Interviewer: The target is a PRD domain-containing protein from Pasteurellaceae, possibly a single domain of it.

Target sequence: MQRFEILYQAKMIDKPVLHLISQLRQQLLQSGIDCKMSQVEMLLTHLAMALMRIRQNNIETVGLDAQSMQEIQSSEVYPQLLAYHHNMLALIQAEFPDLVIPESENSYLIANWYSLSLIRADCFKPIVLS

Starting nanobody, numbered sequentially: QVQLVESGGGLVQAGGSLRLSCAASGNIFDDYDMGWYRQTPGSQRELVATIGSWDPIYAGNTNYVDSVKGRFTISGDNAKNTVYLQMSSLKPEDTAVYYCNLVKHLAFGLFKREYWGQGTQVTVSS

Predicted structure:
């Protein structure tokens, strides 16, 4: 959380975003994801900055291309990736009830989860039943 | 979408100076690099200089091709989404079309989106 305190003190993020990041970080820890990993810190940083941009109506209007989305959607990790993403969207909705995340921005948030899954695929695979 | 508008090219005598500007317009993520490439007829575009960082805490890192080190300086104005290339001690071999480039880094560099300017001619006479 020290990185995000620095961003808050620098006025790059505000208190509601800092609170949301703290909650998401706790959910990731409960899911067994090590939040000391640089990729987890970068995922949380990109989310925090994206929320500040979107709330200021500074929106990326072109989403991820279809080929990249197909790669993500066809991956073995996609069902668990969506579960993490859905939980994140629920935290966003609770903190910002009137905020709409455009599909273009949503696609980049999904891509951030996918990038994490390439380093920690063990956290994104379903439990194998024997 | 992102558009890149270059300016500042022209004709200059050897030993002279020029300052190129590139303004980026449109919606831009915070995680991008900008740079300058140059091209002579019959050759591939070559990197000249880049500036940027994918971590919002880091100051922008610069990188230069060896042939311009000490003569060219890349700098940025983040408030204007503009980068500059200050070219000093110009040589005839610096004659080229100079292109502005912006690379958005998505998913920590797993996916990239690249934009190019139209190019501006720099001609250095002997």
């Amino acid at each position: 959380m020290q990185r995000f305190e620095i961003l808050y003190q620098a006025k790059m993020i505000d208190k509601p975003v800092l609170h949301l990041i703290s909650q998401l970080r706790q959910q990731l820890l409960q899911s067994g994801i090590d939040c000391k990993m640089s990729q987890v810190e970068m995922l949380l940083t990109h989310l925090a900055m994206a929320l500040m941009r979107i709330r200021q109506n500074n929106i990326e209007t072109v989403g991820l291309d279809a080929q990249s989305m197909q790669e993500i959607q066809s991956s073995e990790v996609y069902p668990q990736l969506l579960a993490y993403h859905h939980n994140m969207l629920a935290l966003i909705q609770a903190e910002f009830p009137d905020l709409v995340i455009p599909e273009s921005e949503n696609s980049y948030l999904i891509a951030n989860w996918y990038s994490l899954s390439l380093i920690r695929a063990d956290c994104f695979k379903p439990i194998v039943l024997s | 979408q992102v558009q890149l508008v270059e300016s500042g090219g022209g004709l200059v005598q050897a030993g002279g100076s020029l300052r190129l500007s590139c303004a980026a317009s449109g919606n831009i993520f915070d995680d991008y690099d900008m740079g300058w490439y140059r091209q002579t007829p019959g050759s591939q575009r070559e990197l000249v200089a880049t500036i940027g960082s994918w971590d919002p805490i880091y100051a922008g890192n610069t990188n230069y091709v060896d042939s311009v080190k000490g003569r060219f300086t890349i700098s940025g104005d983040n408030a204007k989404n503009t980068v500059y290339l200050q070219m000093s001690s110009l040589k005839p071999e610096d004659t080229a079309v100079y292109y502005c480039n912006l690379v958005k880094h998505l998913a920590f560099g797993l996916f990239k989106r690249e934009y190019w300017g139209q190019g501006t001619q720099v001609t250095v006479s002997s």

Designer: All structures and binding effects here are computed, not measured.

Interviewer: What does phenylalanine do in place of the binder's Pro56, which rests against target Met12 and Thr45 from CDR2?

Designer: The mutant underperforms in silico and has no reliable pose. The loop may need proline's compact, rigid ring.

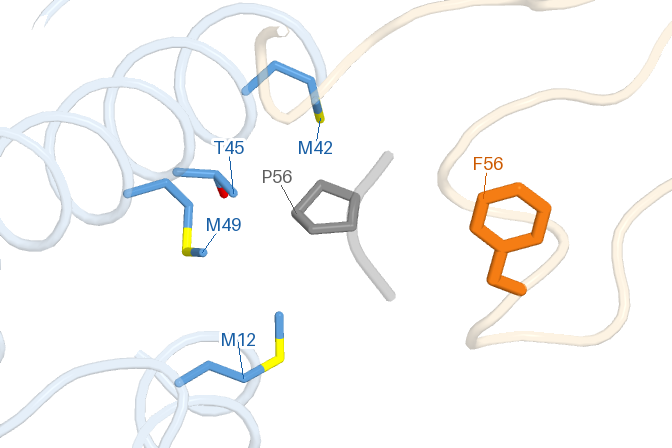
Phenylalanine in place of Pro56, overlaid on the baseline pose near Met12 and Thr45, with the old side chain gray, the new one orange and target residues blue. Each close-up shows one of several predicted models, with close polar atoms joined by dashes; some don't hold up in repeat predictions, and the text doesn't count them.

Interviewer: In CDR1, Phe29 lies against target Arg53, Glu60, Glu105 and Tyr108. What about tyrosine?

Designer: That is a predicted loss, with uncertain placement. Perhaps the added hydroxyl is hard to accommodate.

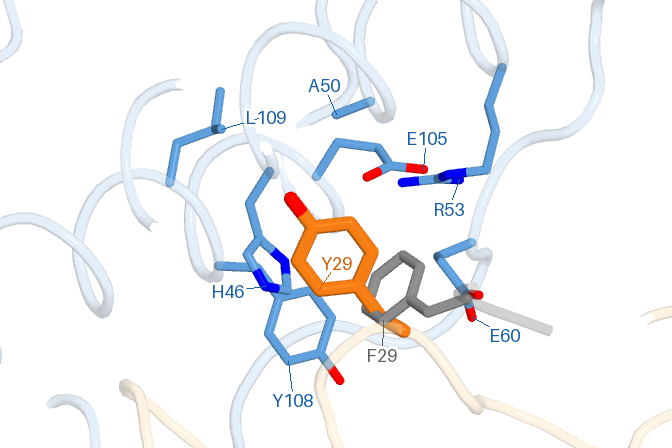
Tyrosine in place of Phe29, near target Arg53, Glu60 and Tyr108.

Interviewer: And serine in place of Phe29?

Designer: It scores below the baseline, again without a trustworthy pose. Serine probably cannot cover the surface that the ring does.

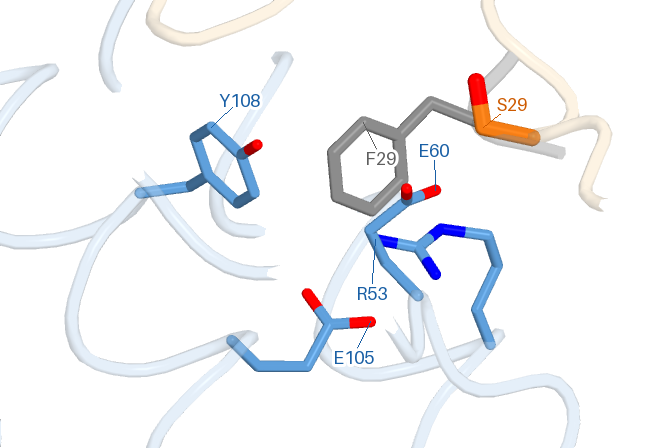
Serine in place of Phe29, near target Arg53, Glu60 and Tyr108.

Interviewer: Suppose arginine replaces Phe29, glutamine replaces Asp31 beside target His46, and leucine replaces Trp54, which touches target Met42.

Designer: Together they underperform in silico, and the pose is unresolved. Two aromatic rings disappear at once, but no single substitution can be blamed.

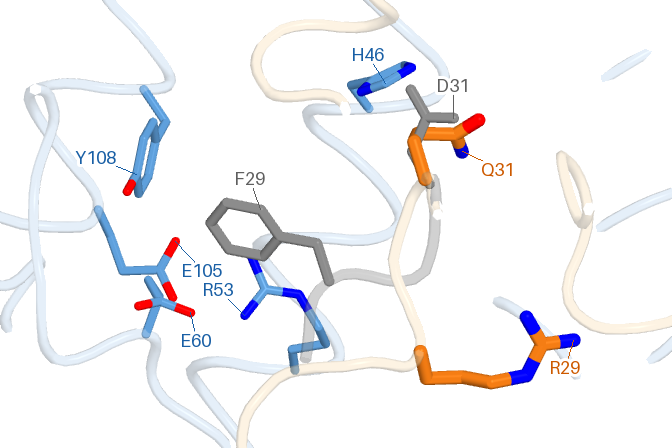
Arginine in place of Phe29 and glutamine in place of Asp31, overlaid on the baseline pose near target His46, Arg53 and Glu60.

Interviewer: Ala107 in CDR3 touches target Ala111, and its backbone hydrogen-bonds to Ser115. What happens with proline?

Designer: A predicted loss, with no dependable pose. Proline lacks an amide hydrogen and restricts the backbone, either of which could disturb this loop.

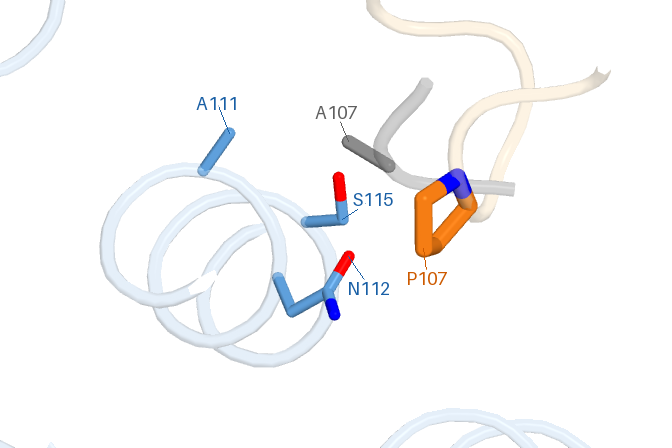
Proline in place of Ala107, near target Ala111, Asn112 and Ser115.

Interviewer: How does glycine fare in place of Ile57, the CDR2 residue against target Arg3 and Leu7?

Designer: It scores below the baseline and cannot be placed confidently. Glycine likely gives up nonpolar contact while loosening the loop.

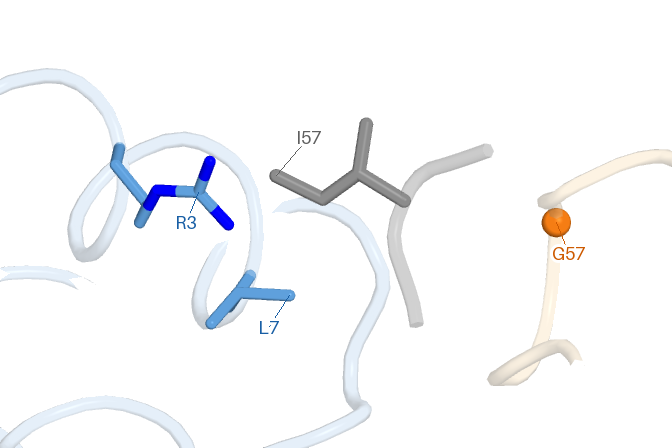
Glycine in place of Ile57, overlaid on the baseline pose near target Arg3 and Leu7.

Interviewer: Phe108 in CDR3 contacts target Met42, Leu43, His46, Asn112 and Ser115. What about threonine?

Designer: This mutant outperforms in silico and becomes the baseline. Thr108 still touches Met42, and its backbone hydrogen-bonds to Asn112 and Ser115. Elsewhere, binder Leu106 reaches target Glu60, while binder Ala107 loses its bond to Ser115 and Gln1 leaves target Val62. The loop seems to reseat, so the new backbone bonds may matter more than side-chain size.

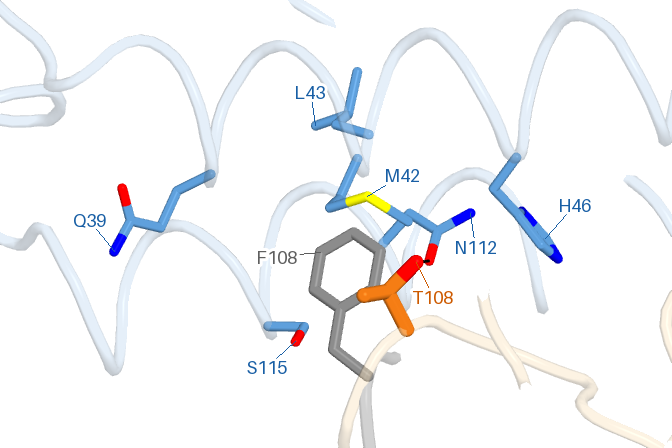
Threonine in place of Phe108, near target Met42, His46, Asn112 and Ser115.

Interviewer: With Thr108 kept, what does leucine do in place of Phe111, which meets target Leu64, Ser68 and Ala111?

Designer: It brings a predicted loss and a doubtful pose. Leucine is also nonpolar, so the patch may want a broad, flat ring.

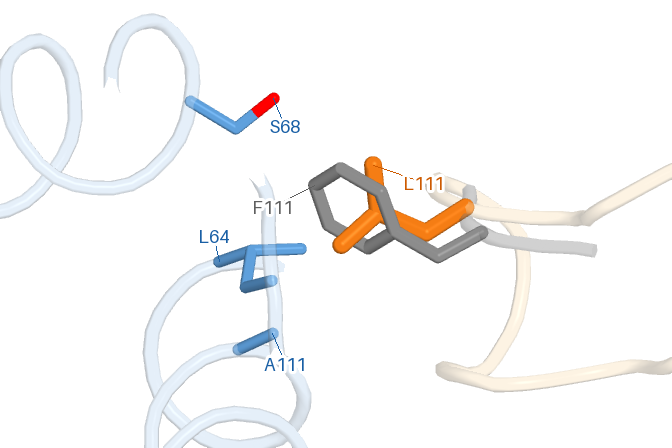
Leucine in place of Phe111, near target Leu64, Ser68 and Ala111.

Interviewer: Ile57 now touches target Arg3, Ile6 and Leu7. What about proline there?

Designer: That scores far below the baseline, with no settled pose. Proline has less reach and may bend the loop, especially directly after Pro56.

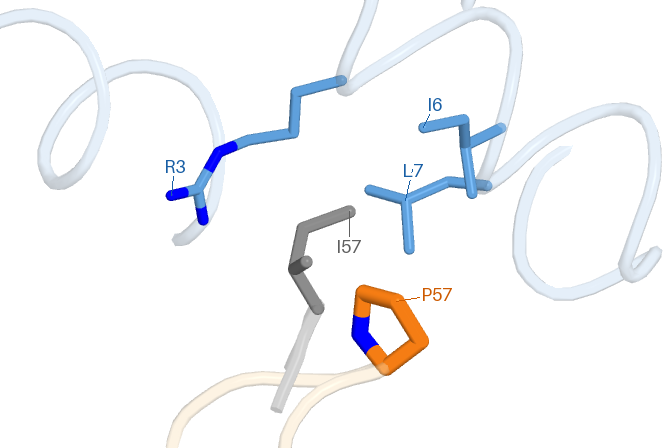
Proline in place of Ile57, near target Arg3, Ile6 and Leu7.

Interviewer: Leu106 in CDR3 lies against target Glu60 and Tyr108, with a backbone bond to His46. How does arginine do?

Designer: The predicted loss is large, and the placement unreliable. Despite the nearby glutamate, a long, charged side chain seems ill suited to this packing role.

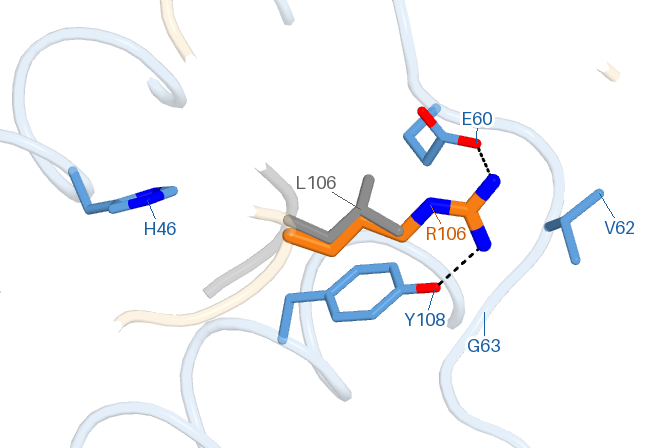
Arginine in place of Leu106, near target His46, Glu60 and Tyr108.

Interviewer: And phenylalanine in place of Ile57, against target Arg3, Ile6 and Leu7?

Designer: It underperforms heavily in silico, without a credible pose. Since glycine and proline also lose, the site appears to favor isoleucine's particular size and shape.

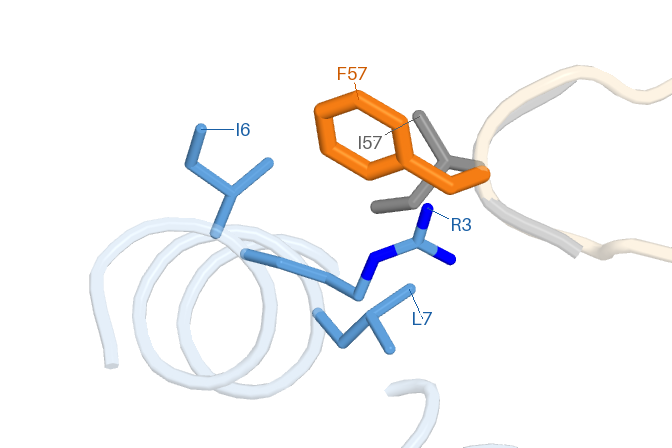
Phenylalanine in place of Ile57, near target Arg3, Ile6 and Leu7.

Interviewer: Asp55 in CDR2 forms a salt bridge with target Arg3 and touches Met42. What does tyrosine do?

Designer: The mutant scores far below the baseline, and its pose is uncertain. Losing the charge that pairs with Arg3 is a plausible cause.

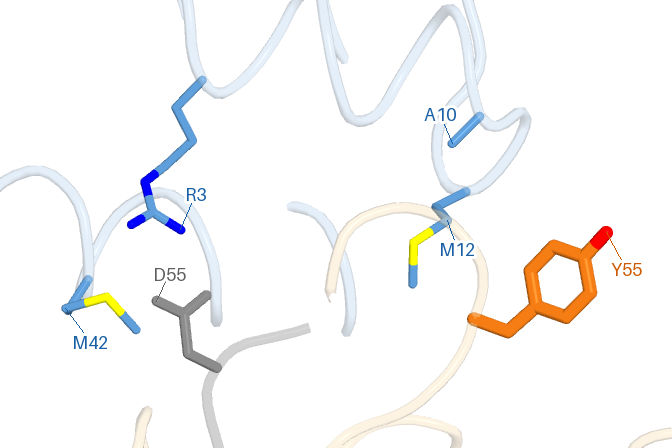
Tyrosine in place of Asp55, overlaid on the baseline pose near target Arg3 and Met42.

Interviewer: Consider tyrosine in place of Phe29, now against target Arg53 and Glu60, with leucine in place of Asp55 and glutamine in place of Ile57, both beside target Arg3.

Designer: A large predicted loss follows, with no convincing pose. The substitutions remove a salt bridge, make a nonpolar contact polar and repeat an unfavorable tyrosine, but their shares cannot be separated.

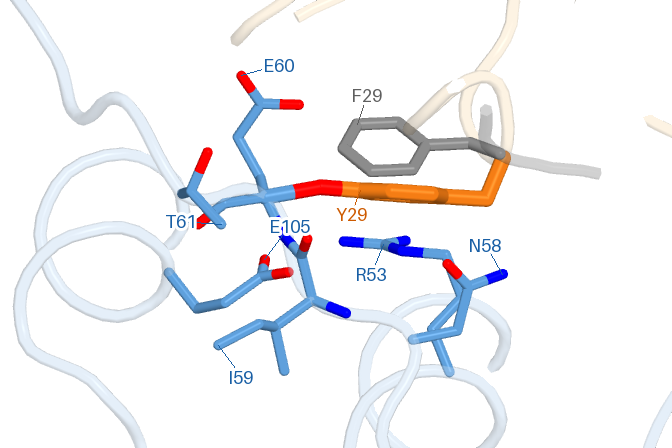
Tyrosine in place of Phe29, near target Arg53, Ile59 and Glu60.

Interviewer: What about valine in place of Leu106, next to target His46, Glu60 and Tyr108?

Designer: It underperforms in silico. Val106 keeps the backbone bond to His46 and the contact with Tyr108 but no longer touches Glu60, and binder Ile57 loses target Ile6. Leucine's extra length probably fills the site better.

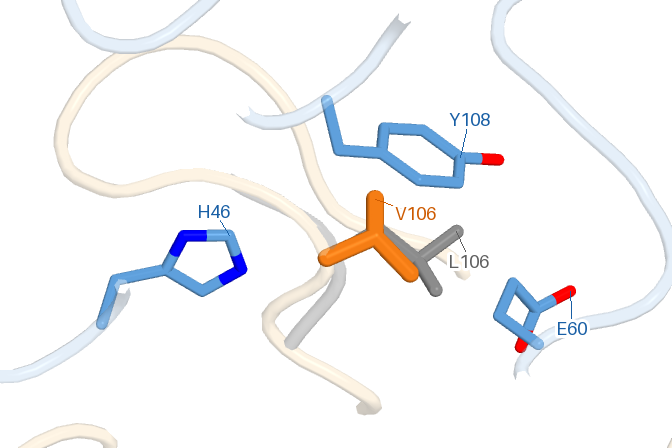
Valine in place of Leu106, near target His46, Glu60 and Tyr108.

Interviewer: Take phenylalanine in place of Trp54, on target Met42; leucine in place of Pro56, now on Leu7, Thr45 and Met49; and isoleucine in place of Leu110, on Tyr114, Ser115 and Leu118.

Designer: The combination scores far below the baseline and leaves the pose in doubt. Losing Pro56 is a suspect, given the earlier result there, but nothing isolates it.

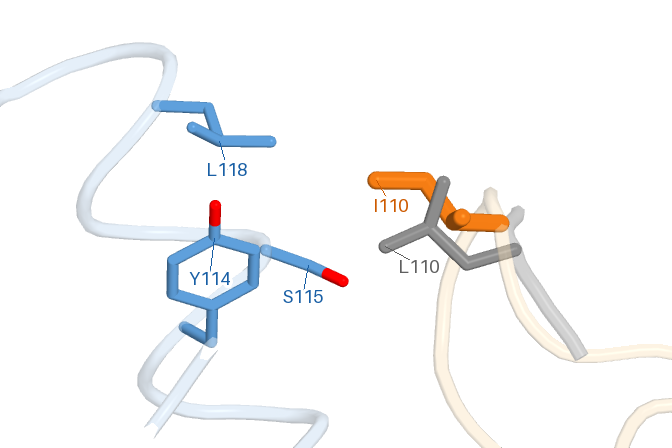
Isoleucine in place of Leu110, near target Tyr114, Ser115 and Leu118.

Interviewer: Asp31 in CDR1 only grazes target His46 and Arg53. What happens with phenylalanine?

Designer: A large predicted gain makes this the new baseline. Phe31 settles against target Met42, Thr45, His46 and Met49. Binder Asp30 now touches Met49 and forms a salt bridge with Arg53, though Leu106 loses Glu60. The ring probably covers a methionine-rich surface that aspartate leaves unused.

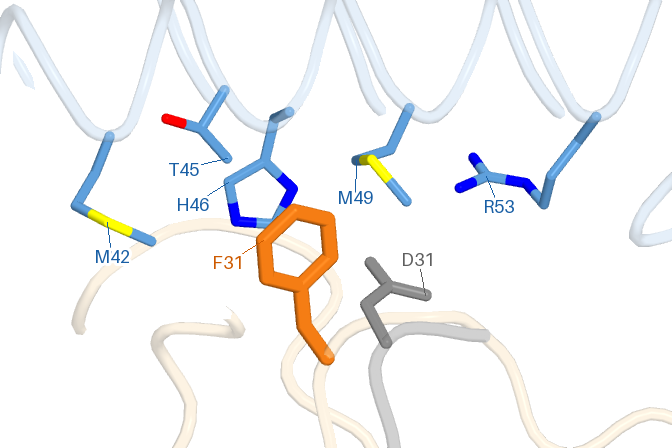
Phenylalanine in place of Asp31, near target Met42, Thr45, His46 and Met49.

Interviewer: With Phe31 kept, consider lysine in place of Tyr58, which brushes target Arg3, proline in place of Lys112, which has no lasting contact, and tyrosine in place of Thr108. That threonine now touches target Gln39 and Met42, hydrogen-bonds to His46, and makes backbone bonds to Gln39, Asn112 and Ser115.

Designer: The mutant outperforms in silico, and all three enter the baseline. Binder Tyr108 keeps the packing and the backbone bonds to Asn112 and Ser115, but loses the bonds to Gln39 and His46. Neither Lys58 nor Pro112 contacts the target consistently. Proline might stiffen CDR3, but the contacts neither explain the gain nor credit one substitution.

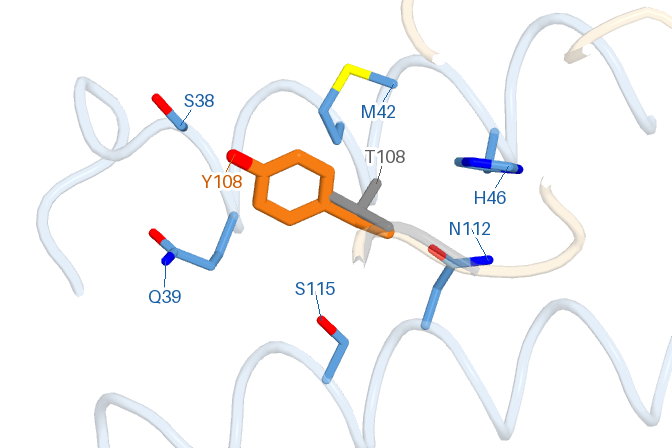
Tyrosine in place of Thr108, near target Gln39, Met42, Asn112 and Ser115.

Interviewer: And tyrosine in place of Trp54, which rests on target Met42?

Designer: It scores above the baseline and is kept. Tyr54 makes only glancing contact with Met42, so the contacts do not account for the improvement.

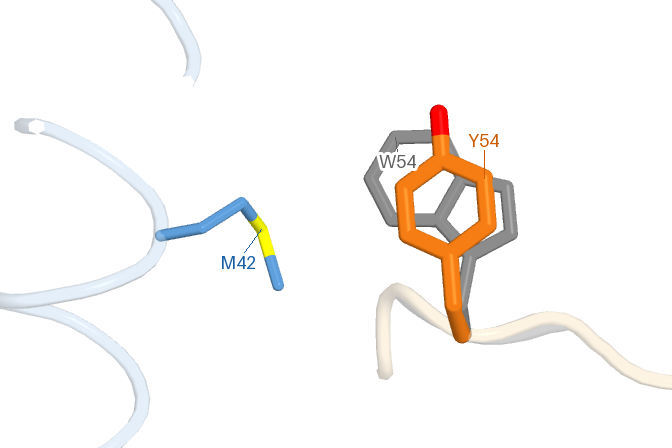
Tyrosine in place of Trp54, near target Met42.

Interviewer: Which design is best overall?

Designer: That last mutant, carrying Phe31, Tyr54, Lys58, Tyr108 and Pro112. It scores far above the starting nanobody, with a confidently predicted interface.

Its sequence: QVQLVESGGGLVQAGGSLRLSCAASGNIFDFYDMGWYRQTPGSQRELVATIGSYDPIKAGNTNYVDSVKGRFTISGDNAKNTVYLQMSSLKPEDTAVYYCNLVKHLAYGLFPREYWGQGTQVTVSS

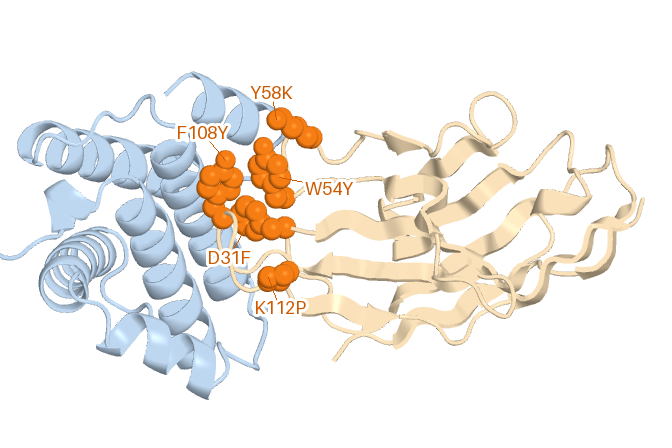
The final complex, with the target pale blue, the binder pale orange and the side chains that differ from the start as orange spheres.

Interviewer: What does this target want from a binder?

Designer: In CDR1, the predictions favor phenylalanine at 31 over the target's Met42 to Met49 surface, and phenylalanine at 29 against Arg53, Glu60 and Tyr108, with binder Asp30 pairing with Arg53. In CDR2, they favor aspartate at 55 opposite target Arg3, then compact proline at 56 and isoleucine at 57, with tyrosine preferred to tryptophan at 54.

In CDR3, they favor leucine at 106, alanine over proline at 107 and an aromatic ring at 111. Position 108 accepts threonine or tyrosine, both with backbone bonds to target Asn112 and Ser115. Binder Leu110 adds nonpolar packing, and Lys104 and Arg113 pair with target Glu60, though none of these three is varied alone.

The predictions argue against polar replacements at 29, removing the charge at 55, bulky rings at 56 or 57, glycine or proline at 57, and shortening or charging the side chain at 106.